A minibinder for 6,7-dimethyl-8-ribityllumazine synthase

We start with a 94-residue minibinder that lays its first two helices against a patch of helix and loop on its target, 6,7-dimethyl-8-ribityllumazine synthase from Verrucomicrobiota. All structures and binding effects here are inferred by computation, not measured.

The starting design: SYSELDEMDRIANSLDDETLDMVWEVLFEFFLMIDENADFTKEEDEKLIEEILKKIENVFKKKGVDSEEAQEILRRLREVLRRVAKGRRERARQ

The target: MKPAIGIAASLFNKEYVDGLIDCALLHLKGCAVDIVRVPGAFELPLATQRLLARKDIRAVIAFGVIWQGRTAHADLIGQAATRALMDLMLRFDKPVIHQILMVRTEAQAKARCFGKTLNRGTEAAHAVKHLLSMDGTSPKSKISKLQ

On the binder's first helix, Tyr2 and Leu5 rest against the target, and Asp9 pairs with target Arg112. On the second, Leu20, Trp24, Phe28 and Phe31 form a hydrophobic stripe running from target Arg104 past Ala111 to Leu118. Every edit is to the binder, and residues numbered above 94 always belong to the target. We compare each trial with the best design so far, the current lead.

Trial 1. We begin with Asn13→Gln, Trp24→Met and Ala38→Pro. The backbone of Asn13 hydrogen-bonds to target Arg104, Trp24 covers Ala107, Gln108 and Ala111, and Ala38 has no lasting contact. The variant ranks far lower, with no reliable binding pose. Lost packing or a stiffened loop could be responsible.

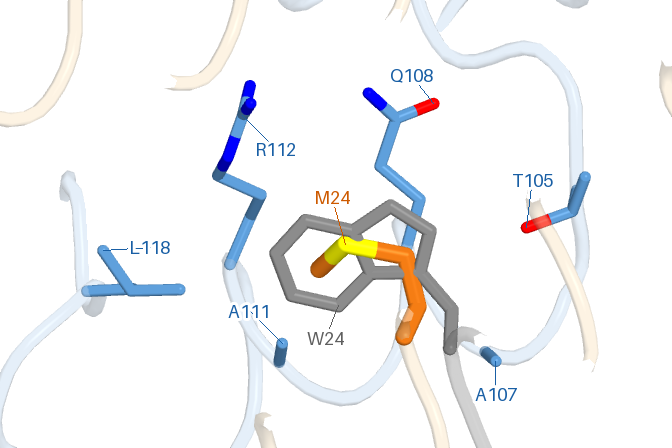
Trp24→Met near target Ala107, Gln108 and Ala111, with the old side chain gray, the new one orange and target residues blue. In every panel, a dashed line is a polar contact in that particular model; only those that persist from model to model count as bonds in the text.

Trial 2. Next come Asp9→Glu, Leu20→Ile and Phe28→Ile. Asp9 bonds to target Gln108 and Arg112, Leu20 lies against Arg104 and Thr105, and Phe28 meets Lys110 and Ala111. The predicted effect is strongly negative, and the binder's placement becomes uncertain. Each edit preserves charge or hydrophobicity, so shape probably matters.

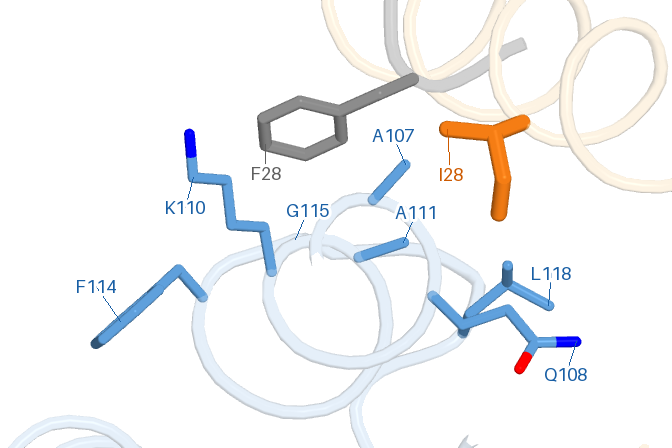
Phe28→Ile near target Lys110, Ala111 and Phe114.

Trial 3. Now take Ala12→Glu and Asp35→His. Ala12 grazes target Arg104, while Asp35 hydrogen-bonds to the backbone of Lys116 and Thr117. This design is predicted to bind far more weakly, and no dependable pose emerges. Histidine may be a poor substitute for a small carboxylate gripping a loop, though Glu12 could contribute.

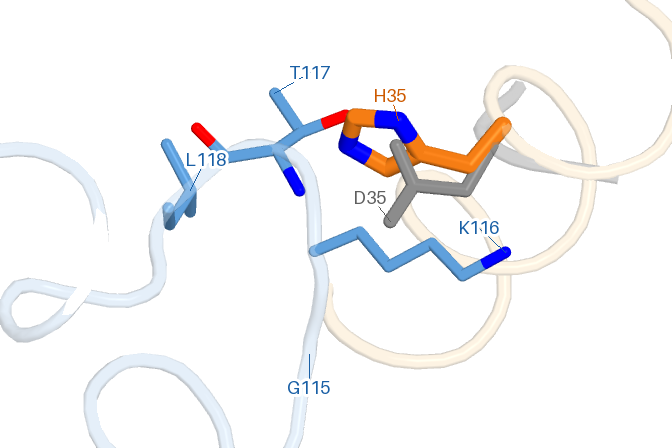
Asp35→His, overlaid on the earlier pose, near target Lys116 and Thr117.

Trial 4. Here we have Ala12→Leu, Asp21→Asn and Phe28→Tyr. Ala12 brushes target Arg104, Asp21 hydrogen-bonds to Thr105 and the Ala107 backbone, and Phe28 rests on Lys110 and Ala111. The variant ranks higher and becomes the current lead. Leu12 remains peripheral, Asn21 keeps the Ala107 bond but only leans on Thr105, and binder Leu5 picks up Arg120. Tyr28 additionally reaches Phe114, an aromatic contact that may help, although no edit is isolated.

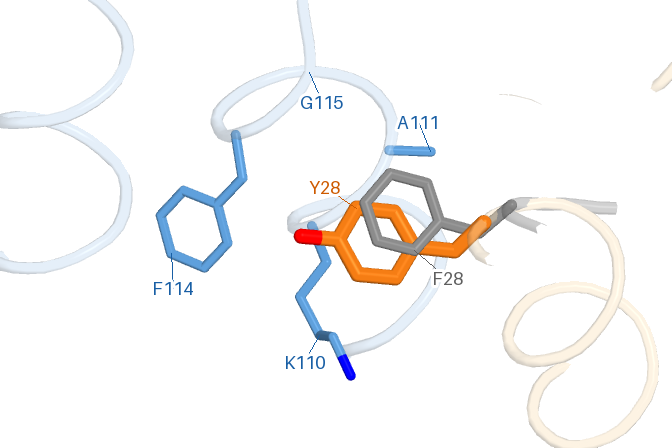
Phe28→Tyr near target Lys110, Ala111 and Phe114.

Trial 5. Consider Leu5→Thr, Tyr28→Glu and Arg88→Gln. Leu5 nestles against target Arg112, Leu118 and Arg120, Tyr28 spans Lys110, Ala111 and Phe114, and Arg88 skims Thr117. These edits are expected to reduce affinity sharply. There is no trustworthy pose, plausibly because two packing residues give way to smaller, more polar ones.

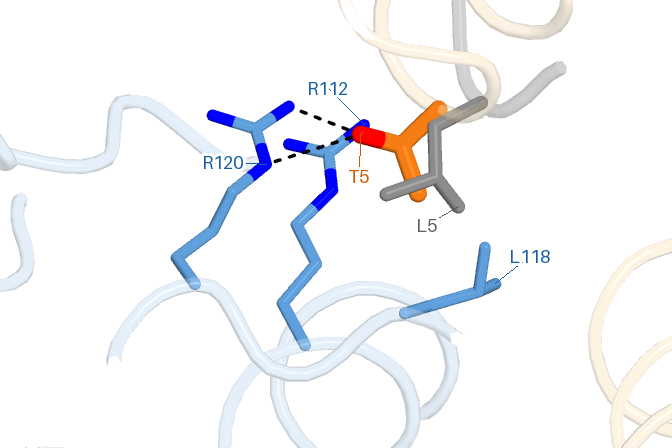
Leu5→Thr near target Arg112, Leu118 and Arg120.

Trial 6. The edits are Leu5→Asp, Asn21→Leu and Trp24→Gly. Leu5 sits by target Leu118, Asn21 bonds to the Ala107 backbone, and Trp24 covers Ala107, Gln108 and Ala111. The design ranks far lower and cannot be placed with confidence. All three are suspect: aspartate brings charge to a packing site, leucine's side chain cannot hydrogen-bond, and glycine loosens helices.

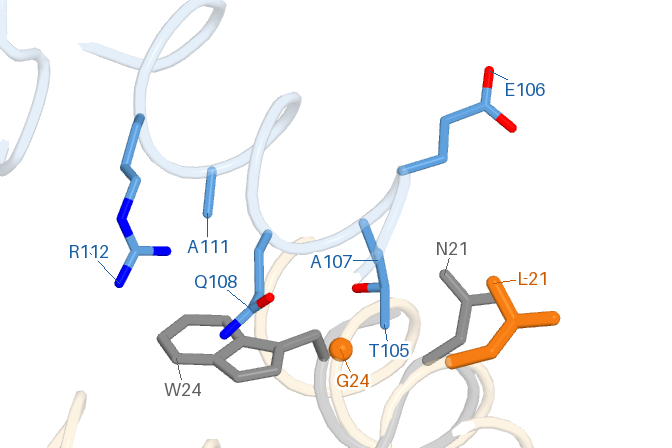
Asn21→Leu and Trp24→Gly, overlaid on the earlier pose, near target Thr105, Ala107 and Gln108.

Trial 7. We turn to Asn13→Gln and Arg93→Lys. Asn13 holds target Arg104 through its backbone, and Arg93 has no steady partner on the target. The predicted effect is positive, so both edits join the current lead. Gln13 keeps the same bond and Lys93 adds none, leaving the gain unexplained by contacts.

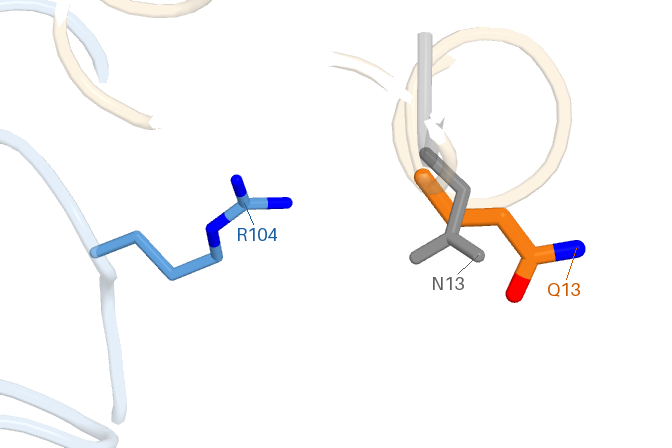
Asn13→Gln beside target Arg104.

Trial 8. Now come Asp9→Glu, Leu15→Met and Asn21→Val. Asp9 engages target Gln108 and Arg112, the Leu15 backbone bonds to Arg104, and Asn21 meets Thr105 and Ala107. Binding is predicted to be much weaker, with no reliable pose. Glutamate may overreach its partners, or valine may cost the Ala107 hydrogen bond.

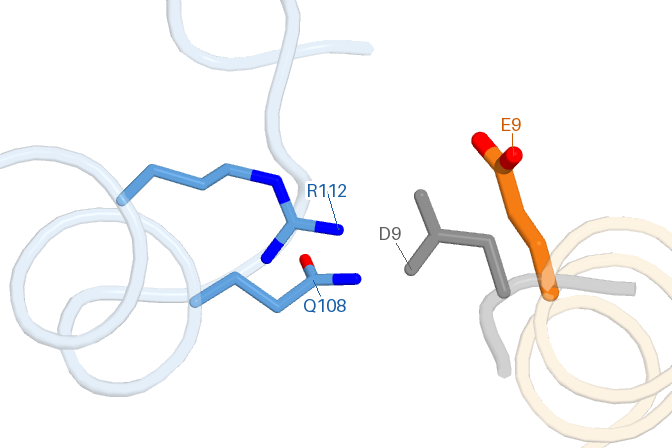
Asp9→Glu, overlaid on the earlier pose, near target Gln108 and Arg112.

Trial 9. We pair Asp16→Trp with Tyr28→Glu. Asp16 only brushes target Arg104, whereas Tyr28 lies across Lys110, Ala111 and Phe114. The variant ranks far lower, its placement unresolved. Both variants with Glu28 fare this way, suggesting that a charge near Lys110 cannot replace the ring's packing.

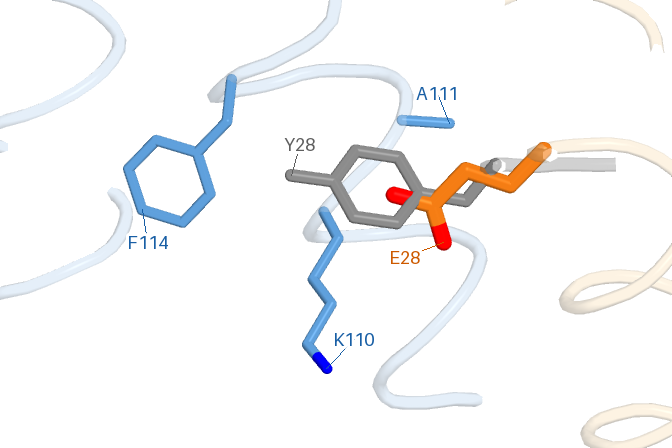
Tyr28→Glu near target Lys110, Ala111 and Phe114.

Trial 10. Take Met8→Ile, Gln13→Asp and Trp24→Pro. Met8 grazes target Leu118, the Gln13 backbone bonds to Arg104, and Trp24 rests on Ala107, Gln108 and Ala111. We see a strongly negative predicted effect and no convincing pose. Proline likely distorts the second helix, though the other edits may add to the loss.

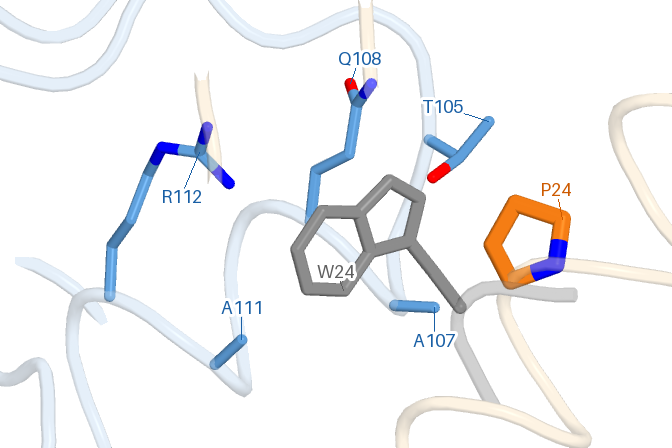
Trp24→Pro near target Ala107, Gln108 and Ala111.

Trial 11. Next are Leu5→Phe, Asp16→Glu and Glu25→Val. Leu5 contacts target Arg112 and Leu118, Asp16 skims Arg104, and Glu25 touches Ala107 and forms a salt bridge with Lys110. The design is predicted to bind far more weakly. Phe5 adds Ala111, but the salt bridge disappears, binder Tyr2 leaves Leu118, and Tyr28 leaves Phe114. Those losses probably outweigh the added contact.

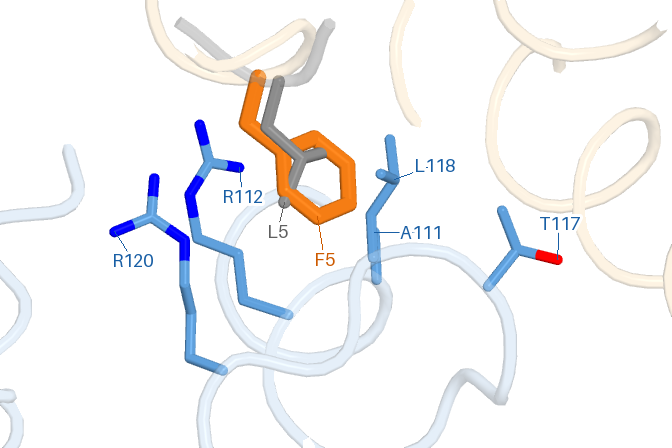
Leu5→Phe near target Ala111, Arg112 and Leu118.

Trial 12. Here the edits are Gln13→Leu, Leu20→Lys and Trp24→Tyr. Gln13 and Leu20 both meet target Arg104, Leu20 also touches Thr105, and Trp24 covers Ala107, Gln108 and Ala111. The result ranks far lower, without a dependable pose. Repulsion between Lys20 and Arg104 is one plausible cause.

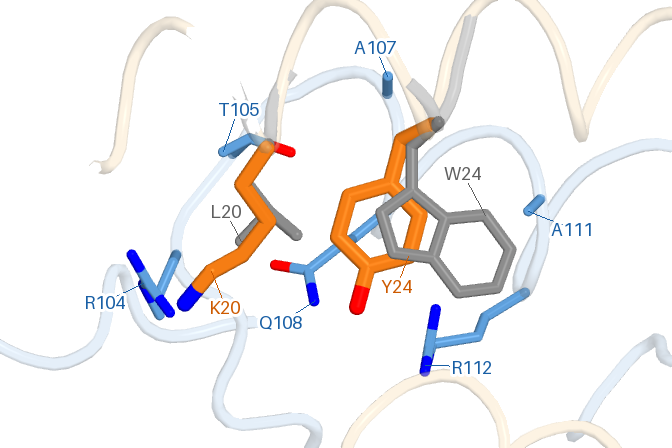
Trp24→Tyr and Leu20→Lys, overlaid on the earlier pose, near target Arg104, Thr105 and Gln108.

Trial 13. Consider Tyr2→Lys and Asp9→Asn. Tyr2 leans on target Leu118 and Glu123, and Asp9 bonds to Gln108 and Arg112. The pair is expected to reduce affinity greatly, and the binder's position is left in doubt. Removing a negative charge and adding a positive one probably suits this arginine-bearing patch poorly.

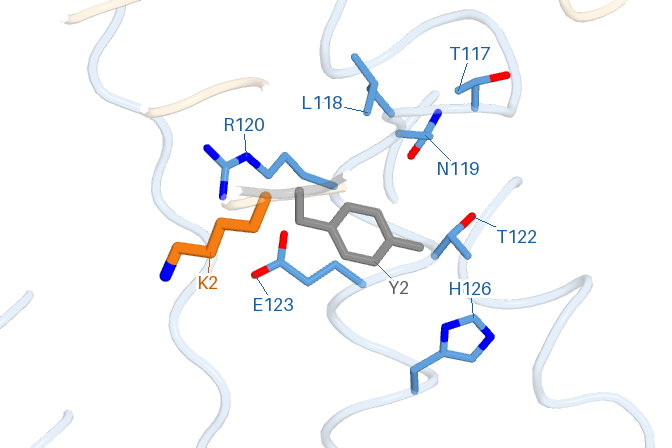
Tyr2→Lys, overlaid on the earlier pose, near target Leu118, Arg120 and Glu123.

Trial 14. Now we combine Trp24→Met and Val26→Asn. Trp24 lies on target Ala107, Gln108 and Ala111, while Val26 makes no lasting contact. The variant ranks lower. Met24 keeps Ala107 and Gln108 but loses Ala111, which binder Phe31 now touches. The cost might come from thinner packing, or from asparagine weakening the helix.

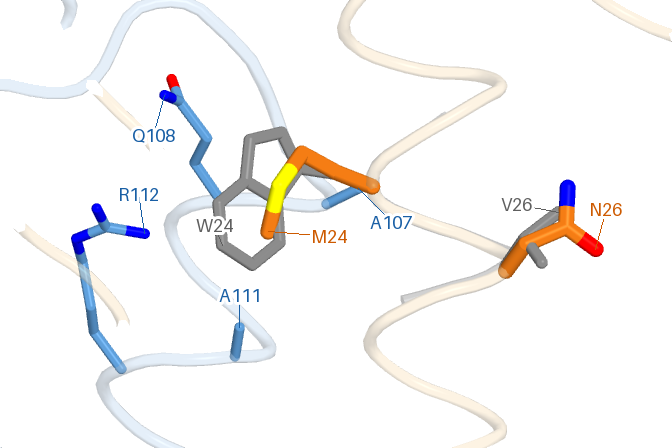
Trp24→Met and Val26→Asn, shown with target Ala107, Gln108 and Ala111.

Trial 15. We move to Asp9→Asn, Leu12→Lys and Phe31→Tyr. Asp9 holds target Gln108 and Arg112, Leu12 grazes Arg104, and Phe31 rests on Leu118. The predicted effect is strongly negative. The binder sits differently: Asn9 has no steady partner, Lys12 brushes target Arg83, and Tyr31 bonds to the Val96 backbone while touching Ile97 and Ala127. Losing the Arg112 salt bridge may have unmoored the earlier pose.

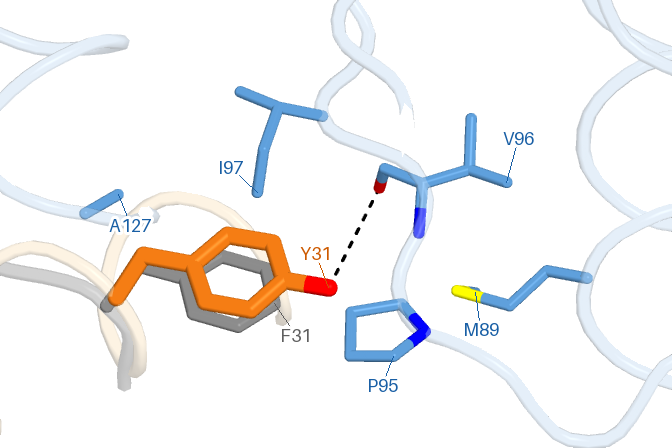
Phe31→Tyr near target Val96, Ile97 and Ala127, with the old binder overlaid on the new pose.

Trial 16. Take Ser14→Asp, Trp24→Met and Phe31→Ile. Ser14 has no steady contact, Trp24 covers target Ala107, Gln108 and Ala111, and Phe31 meets Leu118. This design is predicted to bind more tightly and becomes the current lead. Met24 again gives up Ala111, but Ile31 and binder Leu5 now reach it while keeping Leu118. New hydrogen bonds join binder Tyr2 to His126 and the Leu5 backbone to Arg112. Compare trials 1 and 14: how Met24 fares seems to depend on the accompanying edits.

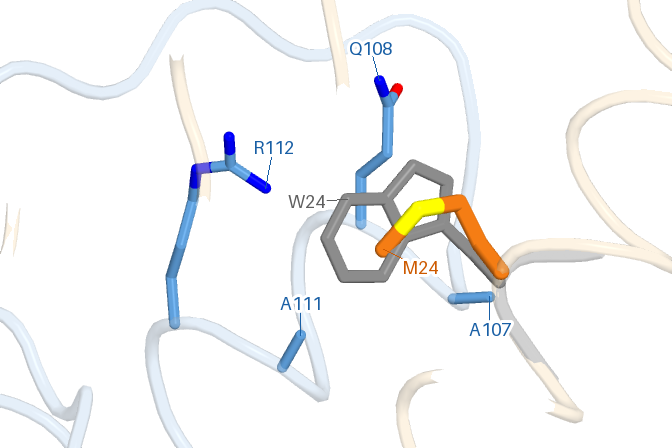
Trp24→Met near target Ala107, Gln108 and Ala111.

Trial 17. The edits are Leu5→Lys, Leu20→Lys and Met24→Asp. Leu5 contacts target Ala111, Arg112 and Leu118, Leu20 meets Arg104 and Thr105, and Met24 lies on Ala107 and Gln108. The variant ranks far lower, with no credible pose. Three hydrophobic contacts have become charged, and the lysines probably face repulsion from the target's arginines.

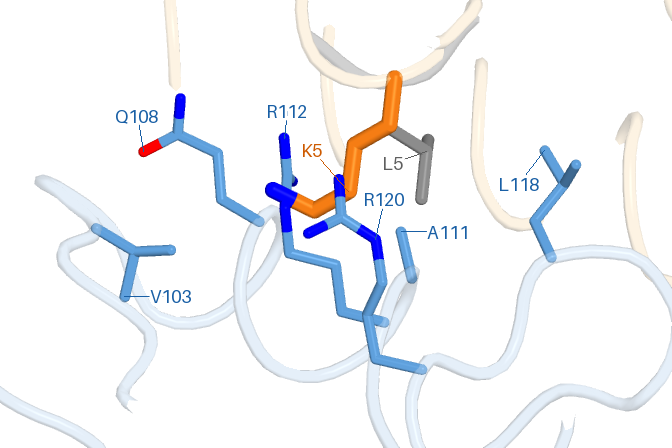
Leu5→Lys, overlaid on the earlier pose, near target Ala111, Arg112 and Leu118.

The best design is therefore that of trial 16, which ranks far higher than the start. It carries Ala12→Leu, Asn13→Gln, Ser14→Asp, Asp21→Asn, Trp24→Met, Phe28→Tyr, Phe31→Ile and Arg93→Lys.

The final design: SYSELDEMDRILQDLDDETLNMVMEVLYEFILMIDENADFTKEEDEKLIEEILKKIENVFKKKGVDSEEAQEILRRLREVLRRVAKGRRERAKQ

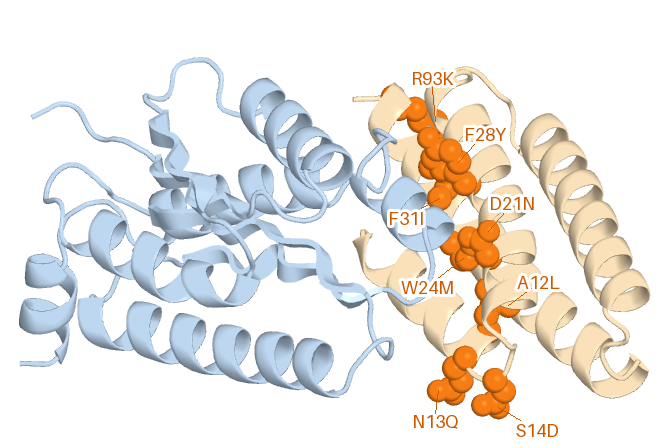
The final complex, with the target pale blue, the binder pale orange and side chains that differ from the start as orange spheres.

So what does this target want? Edits always came in groups, so lessons about single positions are inferences. The predictions favor a hydrophobic face on the binder: leucines at 5 and 20, methionine or tryptophan at 24, an aromatic ring at 28, and isoleucine or phenylalanine at 31. Together these cover target Ala107, Ala111 and Leu118 and their neighbors, with Tyr28 extending to Phe114 and Tyr2 to Glu123 and His126.

Around that face, the predictions favor acids opposite the target's positive charges: Asp6 with Arg112 and Arg120, Asp9 with Arg112, Asp17 with Arg104, and Glu25 with Lys110. They also favor short polar side chains, Asn21 and Asp35, that hydrogen-bond to the target's backbone. They disfavor charges within the hydrophobic face, glycine or proline at 24, and even conservative replacements for Asp9.